# Shaping a nanobody against a viral glutaredoxin

A tyrosine on one strand of the target, a viral glutaredoxin, offered the starting nanobody both a ring to lean against and a backbone to hydrogen-bond with. The nanobody's CDR3 loop gathered around it, while CDR2 lay along a nearby target loop.

Target sequence: MKIEIYGIPEELFKCPGCIAAVDFCKSYSFDYEFIPVLIKDESPIGFRYDIERIDECKTRANKDTRPRQYPQIFVDDKWIGGYQTFKEKYEAGEL

Starting nanobody: QGQLVESGGGLVQPGGSLRLSCADAGDKSGLFSLAWYRQAPGKERELVARISDAGFIYYADFVKGRFTISRDNAKSTLYLQMNSLKPEDTAMYYCARIEFDLDAYYFHVYWGQGTRVTVSA

Co-folded model of the target and the binder:
Amino acid sequence: MKIEIYGIPEELFKCPGCIAAVDFCKSYSFDYEFIPVLIKDESPIGFRYDIERIDECKTRANKDTRPRQYPQIFVDDKWIGGYQTFKEKYEAGEL
Amino acid sequence: QGQLVESGGGLVQPGGSLRLSCADAGDKSGLFSLAWYRQAPGKERELVARISDAGFIYYADFVKGRFTISRDNAKSTLYLQMNSLKPEDTAMYYCARIEFDLDAYYFHVYWGQGTRVTVSA
């Protein structure tokens, strides 16, 4: 099972769903990749959106608009959605 | 959001200390950073220090360990402790709140009115 999590790094900003998704994967010892969509930089703001990763996520999910929520989770290249959907589908044996 | 109100500026001798405060009545939920910027006469406004809602802190290189940013969540107050002040630290100091927007993927910046710091003998 290949798990990819597009999200906001917890060390930079609070993203409760992102934290929960990572913790869920760790508690089951799942292999997962965390793909940051917000990264630090040298700008006066100090952060930038990784627009390429955001648009990648949108395209992979077959959506017309960029995500308005994170995390965005993929399992075996299939878009699942957020943490709650991921948790529910796993617990129901639907992954 | 709430207004940002700075205080604690003043006149200080080189080597002295000041503590700046910024009252921030902003929403405690969501993605944001709080920051101090400064602007000396004839210069561009520049970042001094930034702290995110997760506690990640950044200092500009010129700070060199002399300043400390912190916040008191119970009081909704941002602080800048400035030690070992130099004449080149003379500037208007501004508090800022930087909010992360996922609807259009930009940052909203809200500025205070500033507090003046003068470092001279």

All structures and outcomes here came from computational predictions, not from measurements. Residues are numbered sequentially along each chain, without an antibody numbering scheme.

## CDR3 and the surface around target Y49

The first mutant carried F100→V in CDR3 and ranked higher than the starting design. The phenylalanine had rested against target I8 and L38, whereas the valine met target F13 and Y49. A compact aliphatic side chain may have fitted beside those aromatic rings more easily than another ring did. This mutant became the current lead.

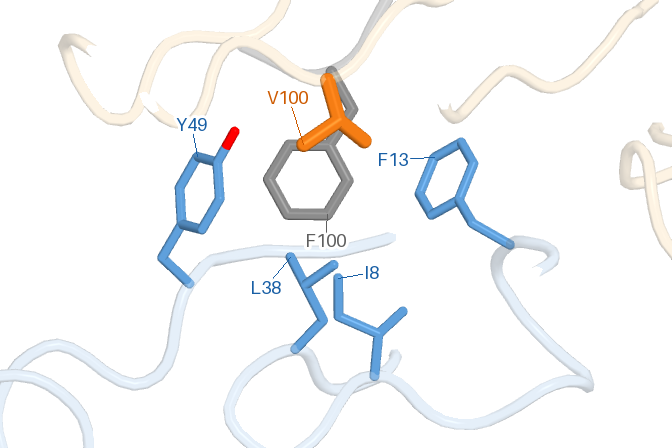
F100→V beside target I8, F13, L38 and Y49, with the old side chain in gray, the new one in orange and target residues in blue. Only one of the repeated predictions is pictured each time, with dashes for its possible hydrogen bonds; only those that persist from model to model count as bonds in the text.

Combining R50→T in CDR2 with L102→Q in CDR3 gave a mutant that ranked far lower. In the current lead, R50 hydrogen-bonded to the backbone of target I45 and lay against target F47, while L102 touched target R68 and Y70. The mutant could not be placed on the target with confidence, so its contacts could not show which swap was responsible. Neither was kept.

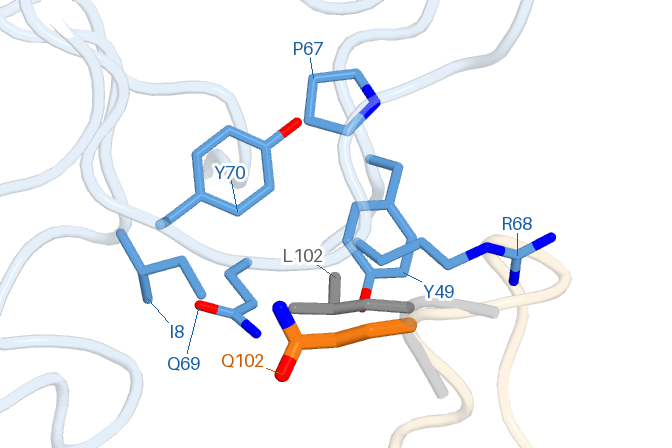
L102→Q, one swap of the pair, with target I8, Y49, P67, R68, Q69 and Y70.

On its own, L102→Q also ranked far below the current lead. The glutamine only grazed target I8, Y49, P67, R68 and Y70. Elsewhere, binder R50 lost its hydrogen bond to target I45, and binder D101 its backbone bond to target Y49. This swap was enough for a large drop, probably because a polar amide made a poor substitute for leucine against a tyrosine ring and the hydrocarbon stem of an arginine.

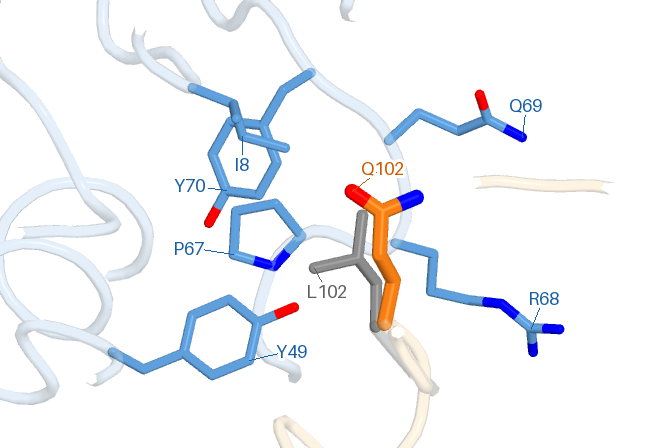
L102→Q among target I8, Y49, P67, R68, Q69 and Y70.

The neighbouring CDR3 swaps L102→D and D103→E together ranked far lower. Binder E103 preserved the salt bridge to target R68, but D102 made only glancing contact with target Y49, P67 and R68. An extra negative charge near that arginine apparently could not replace leucine's nonpolar surface, although the effects of the swaps were not separated. The current lead kept L102 and D103.

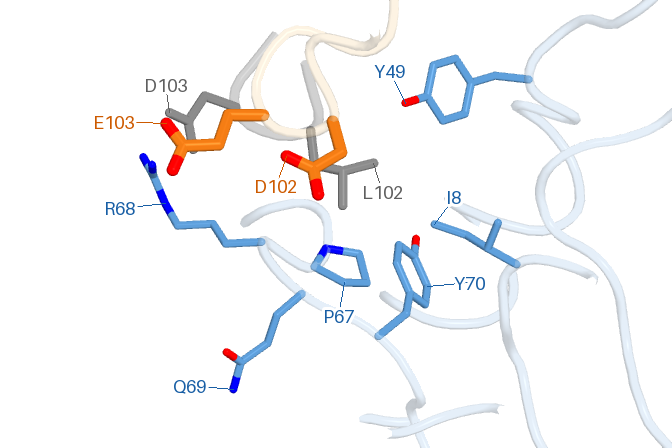
L102→D and D103→E with target I8, Y49, P67, R68, Q69 and Y70.

## CDR2 at target F13 and K14

With D53→Q in CDR2, the design ranked lower. The aspartate had touched target F13 and K14 and hydrogen-bonded to the K14 backbone. Glutamine maintained the interactions with K14 but left F13. Its extra length may have spoiled the fit, and it also gave up a negative charge beside a lysine.

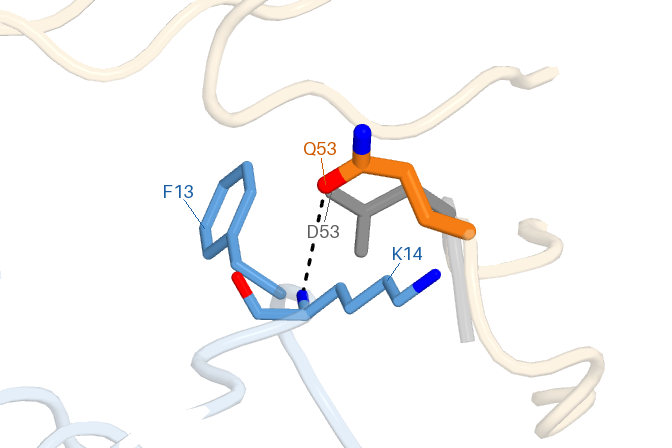
D53→Q next to target F13 and K14.

A mutant pairing S52→V with D53→W, both in CDR2, ranked below the current lead. Valine settled against target L12 and F13, which serine had only brushed. Tryptophan still touched target K14, but without the backbone hydrogen bond or the F13 contact. Added hydrophobic bulk did not pay off in this combination, and both swaps were dropped.

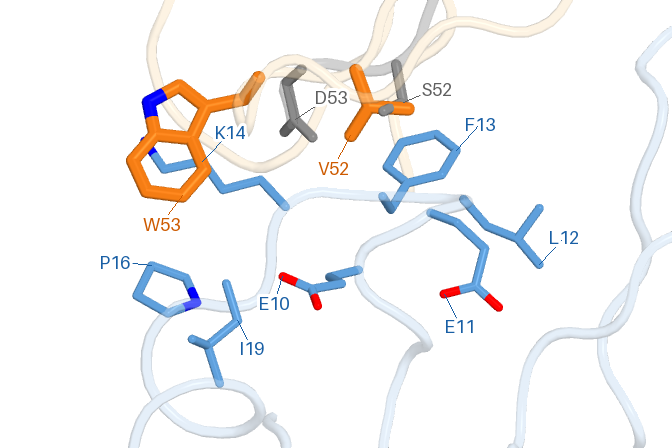
S52→V and D53→W along target E10, E11, L12, F13 and K14.

## CDR3 backbone pairing and the CDR1 contact

Y106→F in CDR3 left the ranking essentially unchanged. Either residue hydrogen-bonded to target Y49 through its own backbone, an interaction that does not involve the side-chain hydroxyl. That likely explains why the hydroxyl was dispensable. The current lead retained tyrosine.

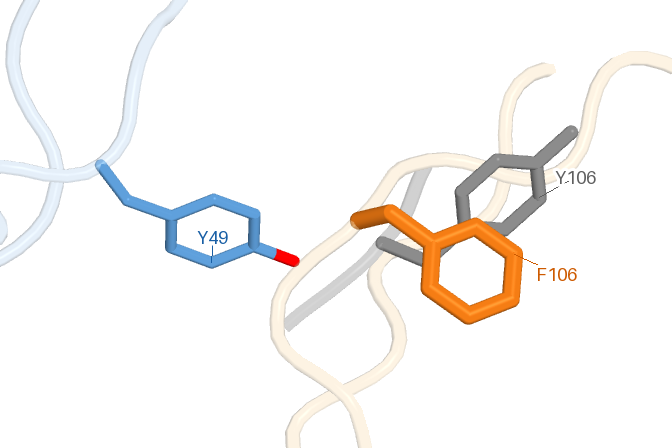
Y106→F beside target Y49.

In CDR1, L31→I ranked about level with the current lead and was not carried forward. Leucine and isoleucine both rested on target F13, suggesting that this contact was indifferent to where a side chain of that size branched.

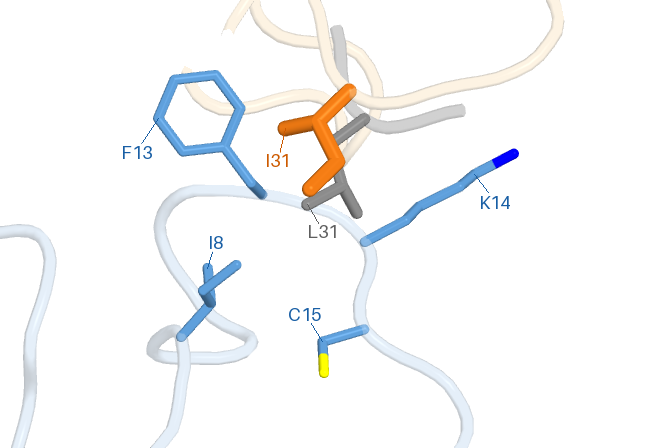
L31→I near target I8, F13, K14 and C15.

## CDR2 around target K40

The CDR2 swap Y58→D ranked higher. Tyrosine had made no consistent contact with the target, whereas aspartate formed a salt bridge with target K40. Binder S33 also gained contact with target F47, and binder V100 with target L38. Placing a complementary charge at an idle position plausibly accounted for the gain, and D58 joined V100 in the current lead.

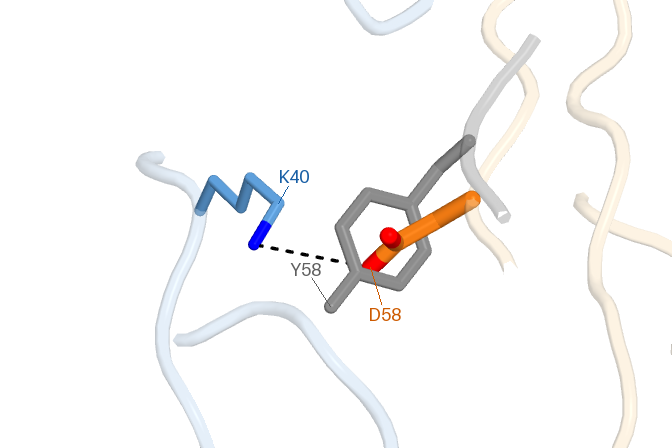
Y58→D with target K40.

Nearby in CDR2, F56→K lowered the ranking and was set aside. The phenylalanine had spread across target L12, K40 and F47, but lysine touched only target E11, without forming a salt bridge. Binder R50 also lost a hydrogen bond to the backbone of target P44. The patch seemed to prefer a flat nonpolar face, and a positive charge may have been unwelcome near target K40.

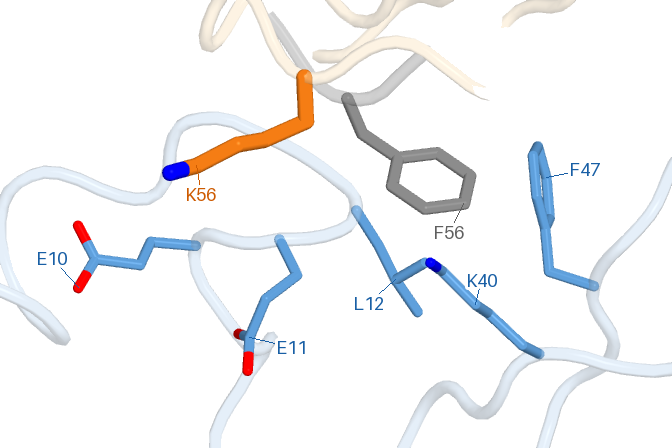
F56→K among target E10, E11, L12, K40 and F47.

## CDR3 at target P67 and Y70

Y105→K in CDR3 sent the design far lower in the ranking. The tyrosine had nestled among target Y49, I54, R66, P67 and Y70, hydrogen-bonding to Y70 and the P67 backbone. Lysine preserved the P67 bond and still reached Y49, I54 and R66, but lost the close fit against P67 and its interactions with Y70. Some CDR2 contacts disappeared too. A flexible chain probably could not fill the space as the ring had, and Y105 stayed.

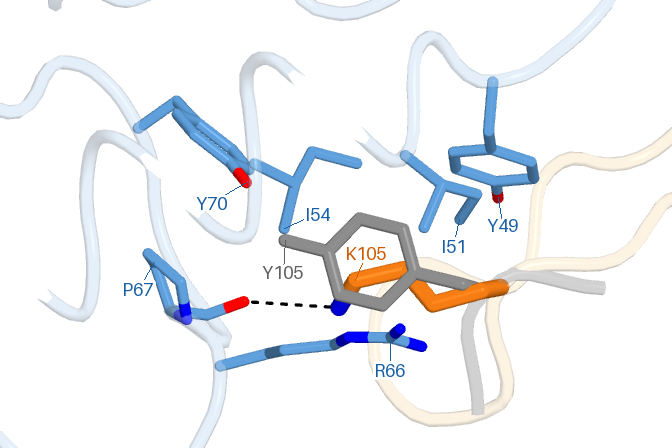
Y105→K with target Y49, I51, I54, R66, P67 and Y70.

## CDR1 and CDR2 along the target's F13 loop

The mutant combining L31→M in CDR1 with F56→Y in CDR2 ranked above the current lead. Where leucine had touched only target F13, methionine extended across target I8, F13, K14 and C15. Tyrosine kept the ring's contacts with target L12, K40 and F47, and binder L102 gained target I8. The wider reach of unbranched methionine is a plausible explanation, but neither swap was tested alone. Both entered the current lead.

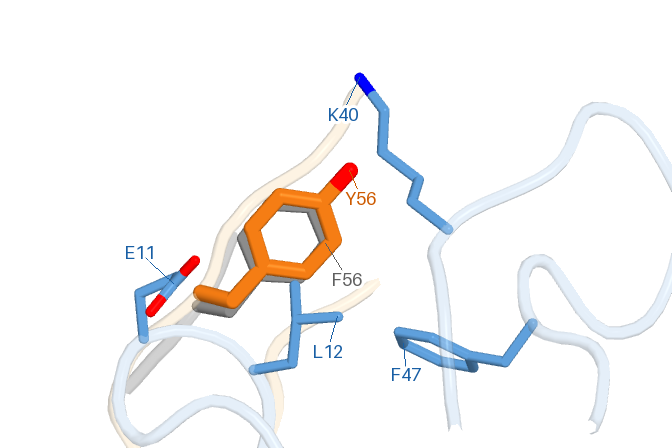
F56→Y, one swap of the pair, with target E11, L12, K40 and F47.

D53→E in CDR2 ranked lower than this lead. Glutamate stayed against target K14 but lost the hydrogen bond to its backbone and the contact with F13. The neighbours changed as well: binder S52 lost its bond to target L12, and binder A54 parted from target F13. Because the charge was unchanged, the result suggested that aspartate's short reach mattered, and D53 remained.

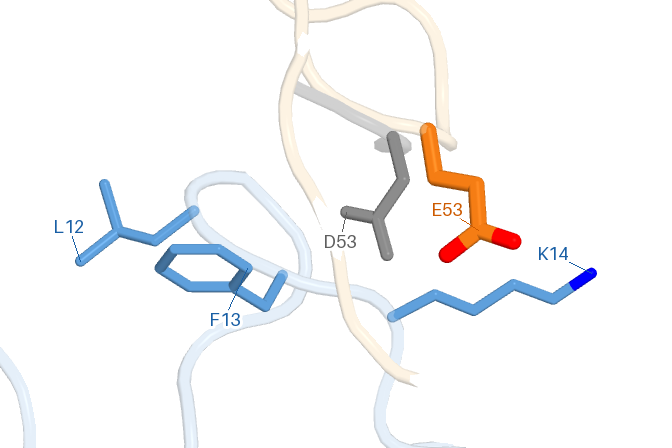
D53→E beside target L12, F13 and K14.

## CDR3 over target L38 and Y49

The CDR3 mutant F107→M ranked lower. The ring had covered target I45, F47, R48 and Y49; methionine gave up R48 and picked up L38. Binder M31 also lost target C15, and binder L102 lost target I8, although binder I98 and V109 gained target I45. These exchanges did not clearly explain the drop. A rigid ring may simply have suited the strand better, and it was retained.

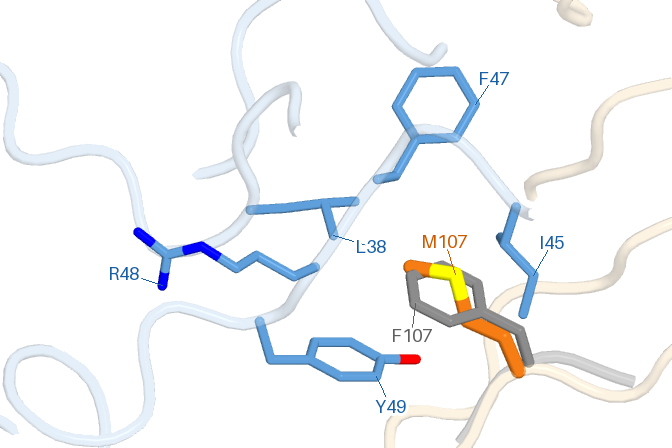
F107→M over target L38, I45, F47, R48 and Y49.

V100→L, also in CDR3, made no appreciable difference to the ranking. Leucine kept valine's contacts with target F13 and L38 but not Y49, which binder L102 now touched. The position appeared to accept either branched aliphatic residue, and the current lead continued with valine.

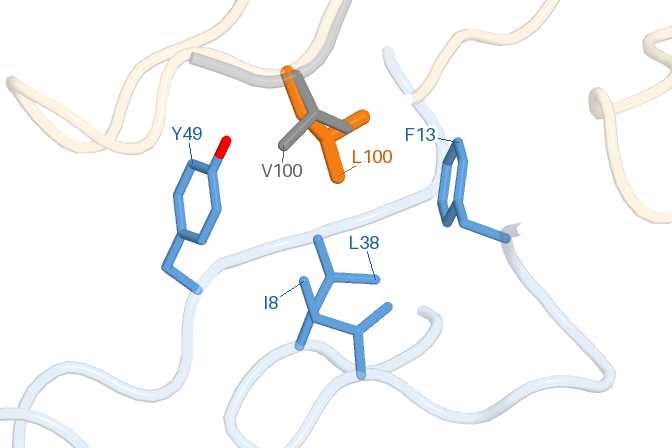
V100→L among target I8, F13, L38 and Y49.

## CDR2 against the target's K14 backbone

Swapping D53→F in CDR2 produced a mutant that ranked far lower. Phenylalanine lay against target K14, but its side chain could not hydrogen-bond to the backbone, and the F13 contact vanished. Binder S52 and Y56 lost their interactions with target L12, and binder A54 lost target F13. Every replacement tried for D53 was larger and gave up F13, which pointed to a tight space suited to aspartate.

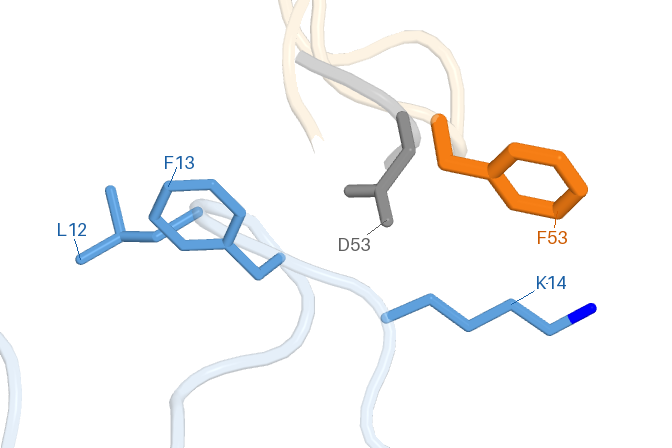
D53→F next to target L12, F13 and K14.

## The target's strands and flanking loops

Together, the CDR3 swaps D103→E and F107→L ranked below the current lead. By this stage D103 only skimmed target R68, and the longer glutamate made both close contact and a salt bridge with it. Leucine reached target L38, F47 and Y49 but surrendered I45 and R48. Losing the ring may have outweighed the salt bridge, in keeping with the methionine mutant, though the pair could not establish that. Neither swap was adopted.

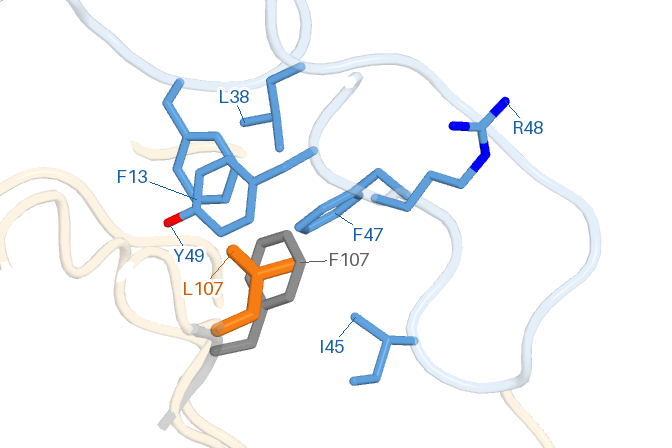
F107→L, one swap of the pair, with target F13, L38, I45, F47, R48 and Y49.

With S52→N in CDR2 and Y105→R in CDR3, the design ranked lower. Asparagine hydrogen-bonded to the backbone of target E10, E11 and L12, where serine had bonded only to L12. Arginine touched target Y49, I51, I54 and R66, but abandoned P67 and Y70 and brought its positive charge close to that of R66. As with lysine, loss of the tyrosine's fit was a likely cost; the effect of asparagine alone remained unknown. The current lead was unchanged.

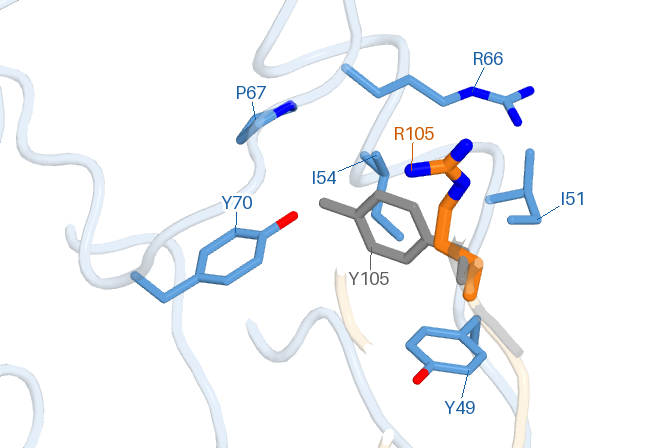
Y105→R, one swap of the pair, with target Y49, I51, I54, R66, P67 and Y70.

## The whole interface

The best design overall carried L31→M, F56→Y, Y58→D and F100→V. It ranked far higher than the start, and its interface was predicted with confidence. The salt bridge seen when binder D58 was introduced was not among its steady contacts, so that interaction was less certain than the others.

Final nanobody: QGQLVESGGGLVQPGGSLRLSCADAGDKSGMFSLAWYRQAPGKERELVARISDAGYIDYADFVKGRFTISRDNAKSTLYLQMNSLKPEDTAMYYCARIEVDLDAYYFHVYWGQGTRVTVSA

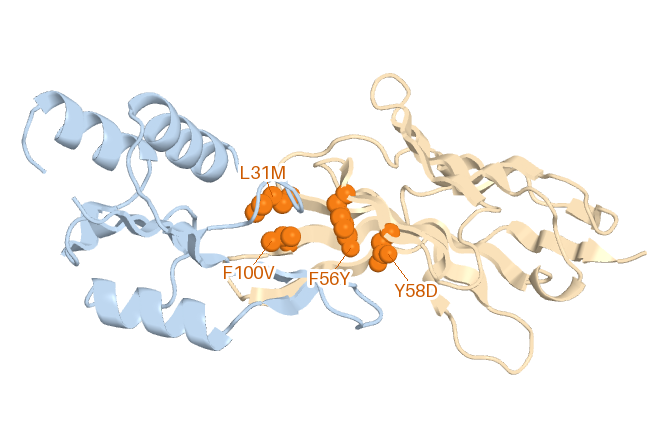
The final complex, with the target in pale blue, the nanobody in pale orange and side chains that differ from the start as orange spheres.

Against this target, the predictions favored a CDR3 that surrounded target Y49 with nonpolar side chains while the backbones of binder D101 and Y106 hydrogen-bonded to it. On the binder, that meant valine or leucine at 100, leucine at 102, tyrosine at 105 and phenylalanine at 107, with either tyrosine or phenylalanine at 106.

In CDR2, they favored a short aspartate at 53 against the target's K14 backbone, an aromatic ring at 56 and an aspartate at 58 near target K40. Methionine at CDR1 position 31 was favored in combination with tyrosine at 56. Binder Y37 and R50 supplied hydrogen bonds to the backbone of the target's P44–I45 loop, though neither was varied alone.

The changes to avoid, by these predictions, were polar or acidic residues at binder position 102, larger residues at 53, positive charges at 56 or 105, and loss of the ring at 107.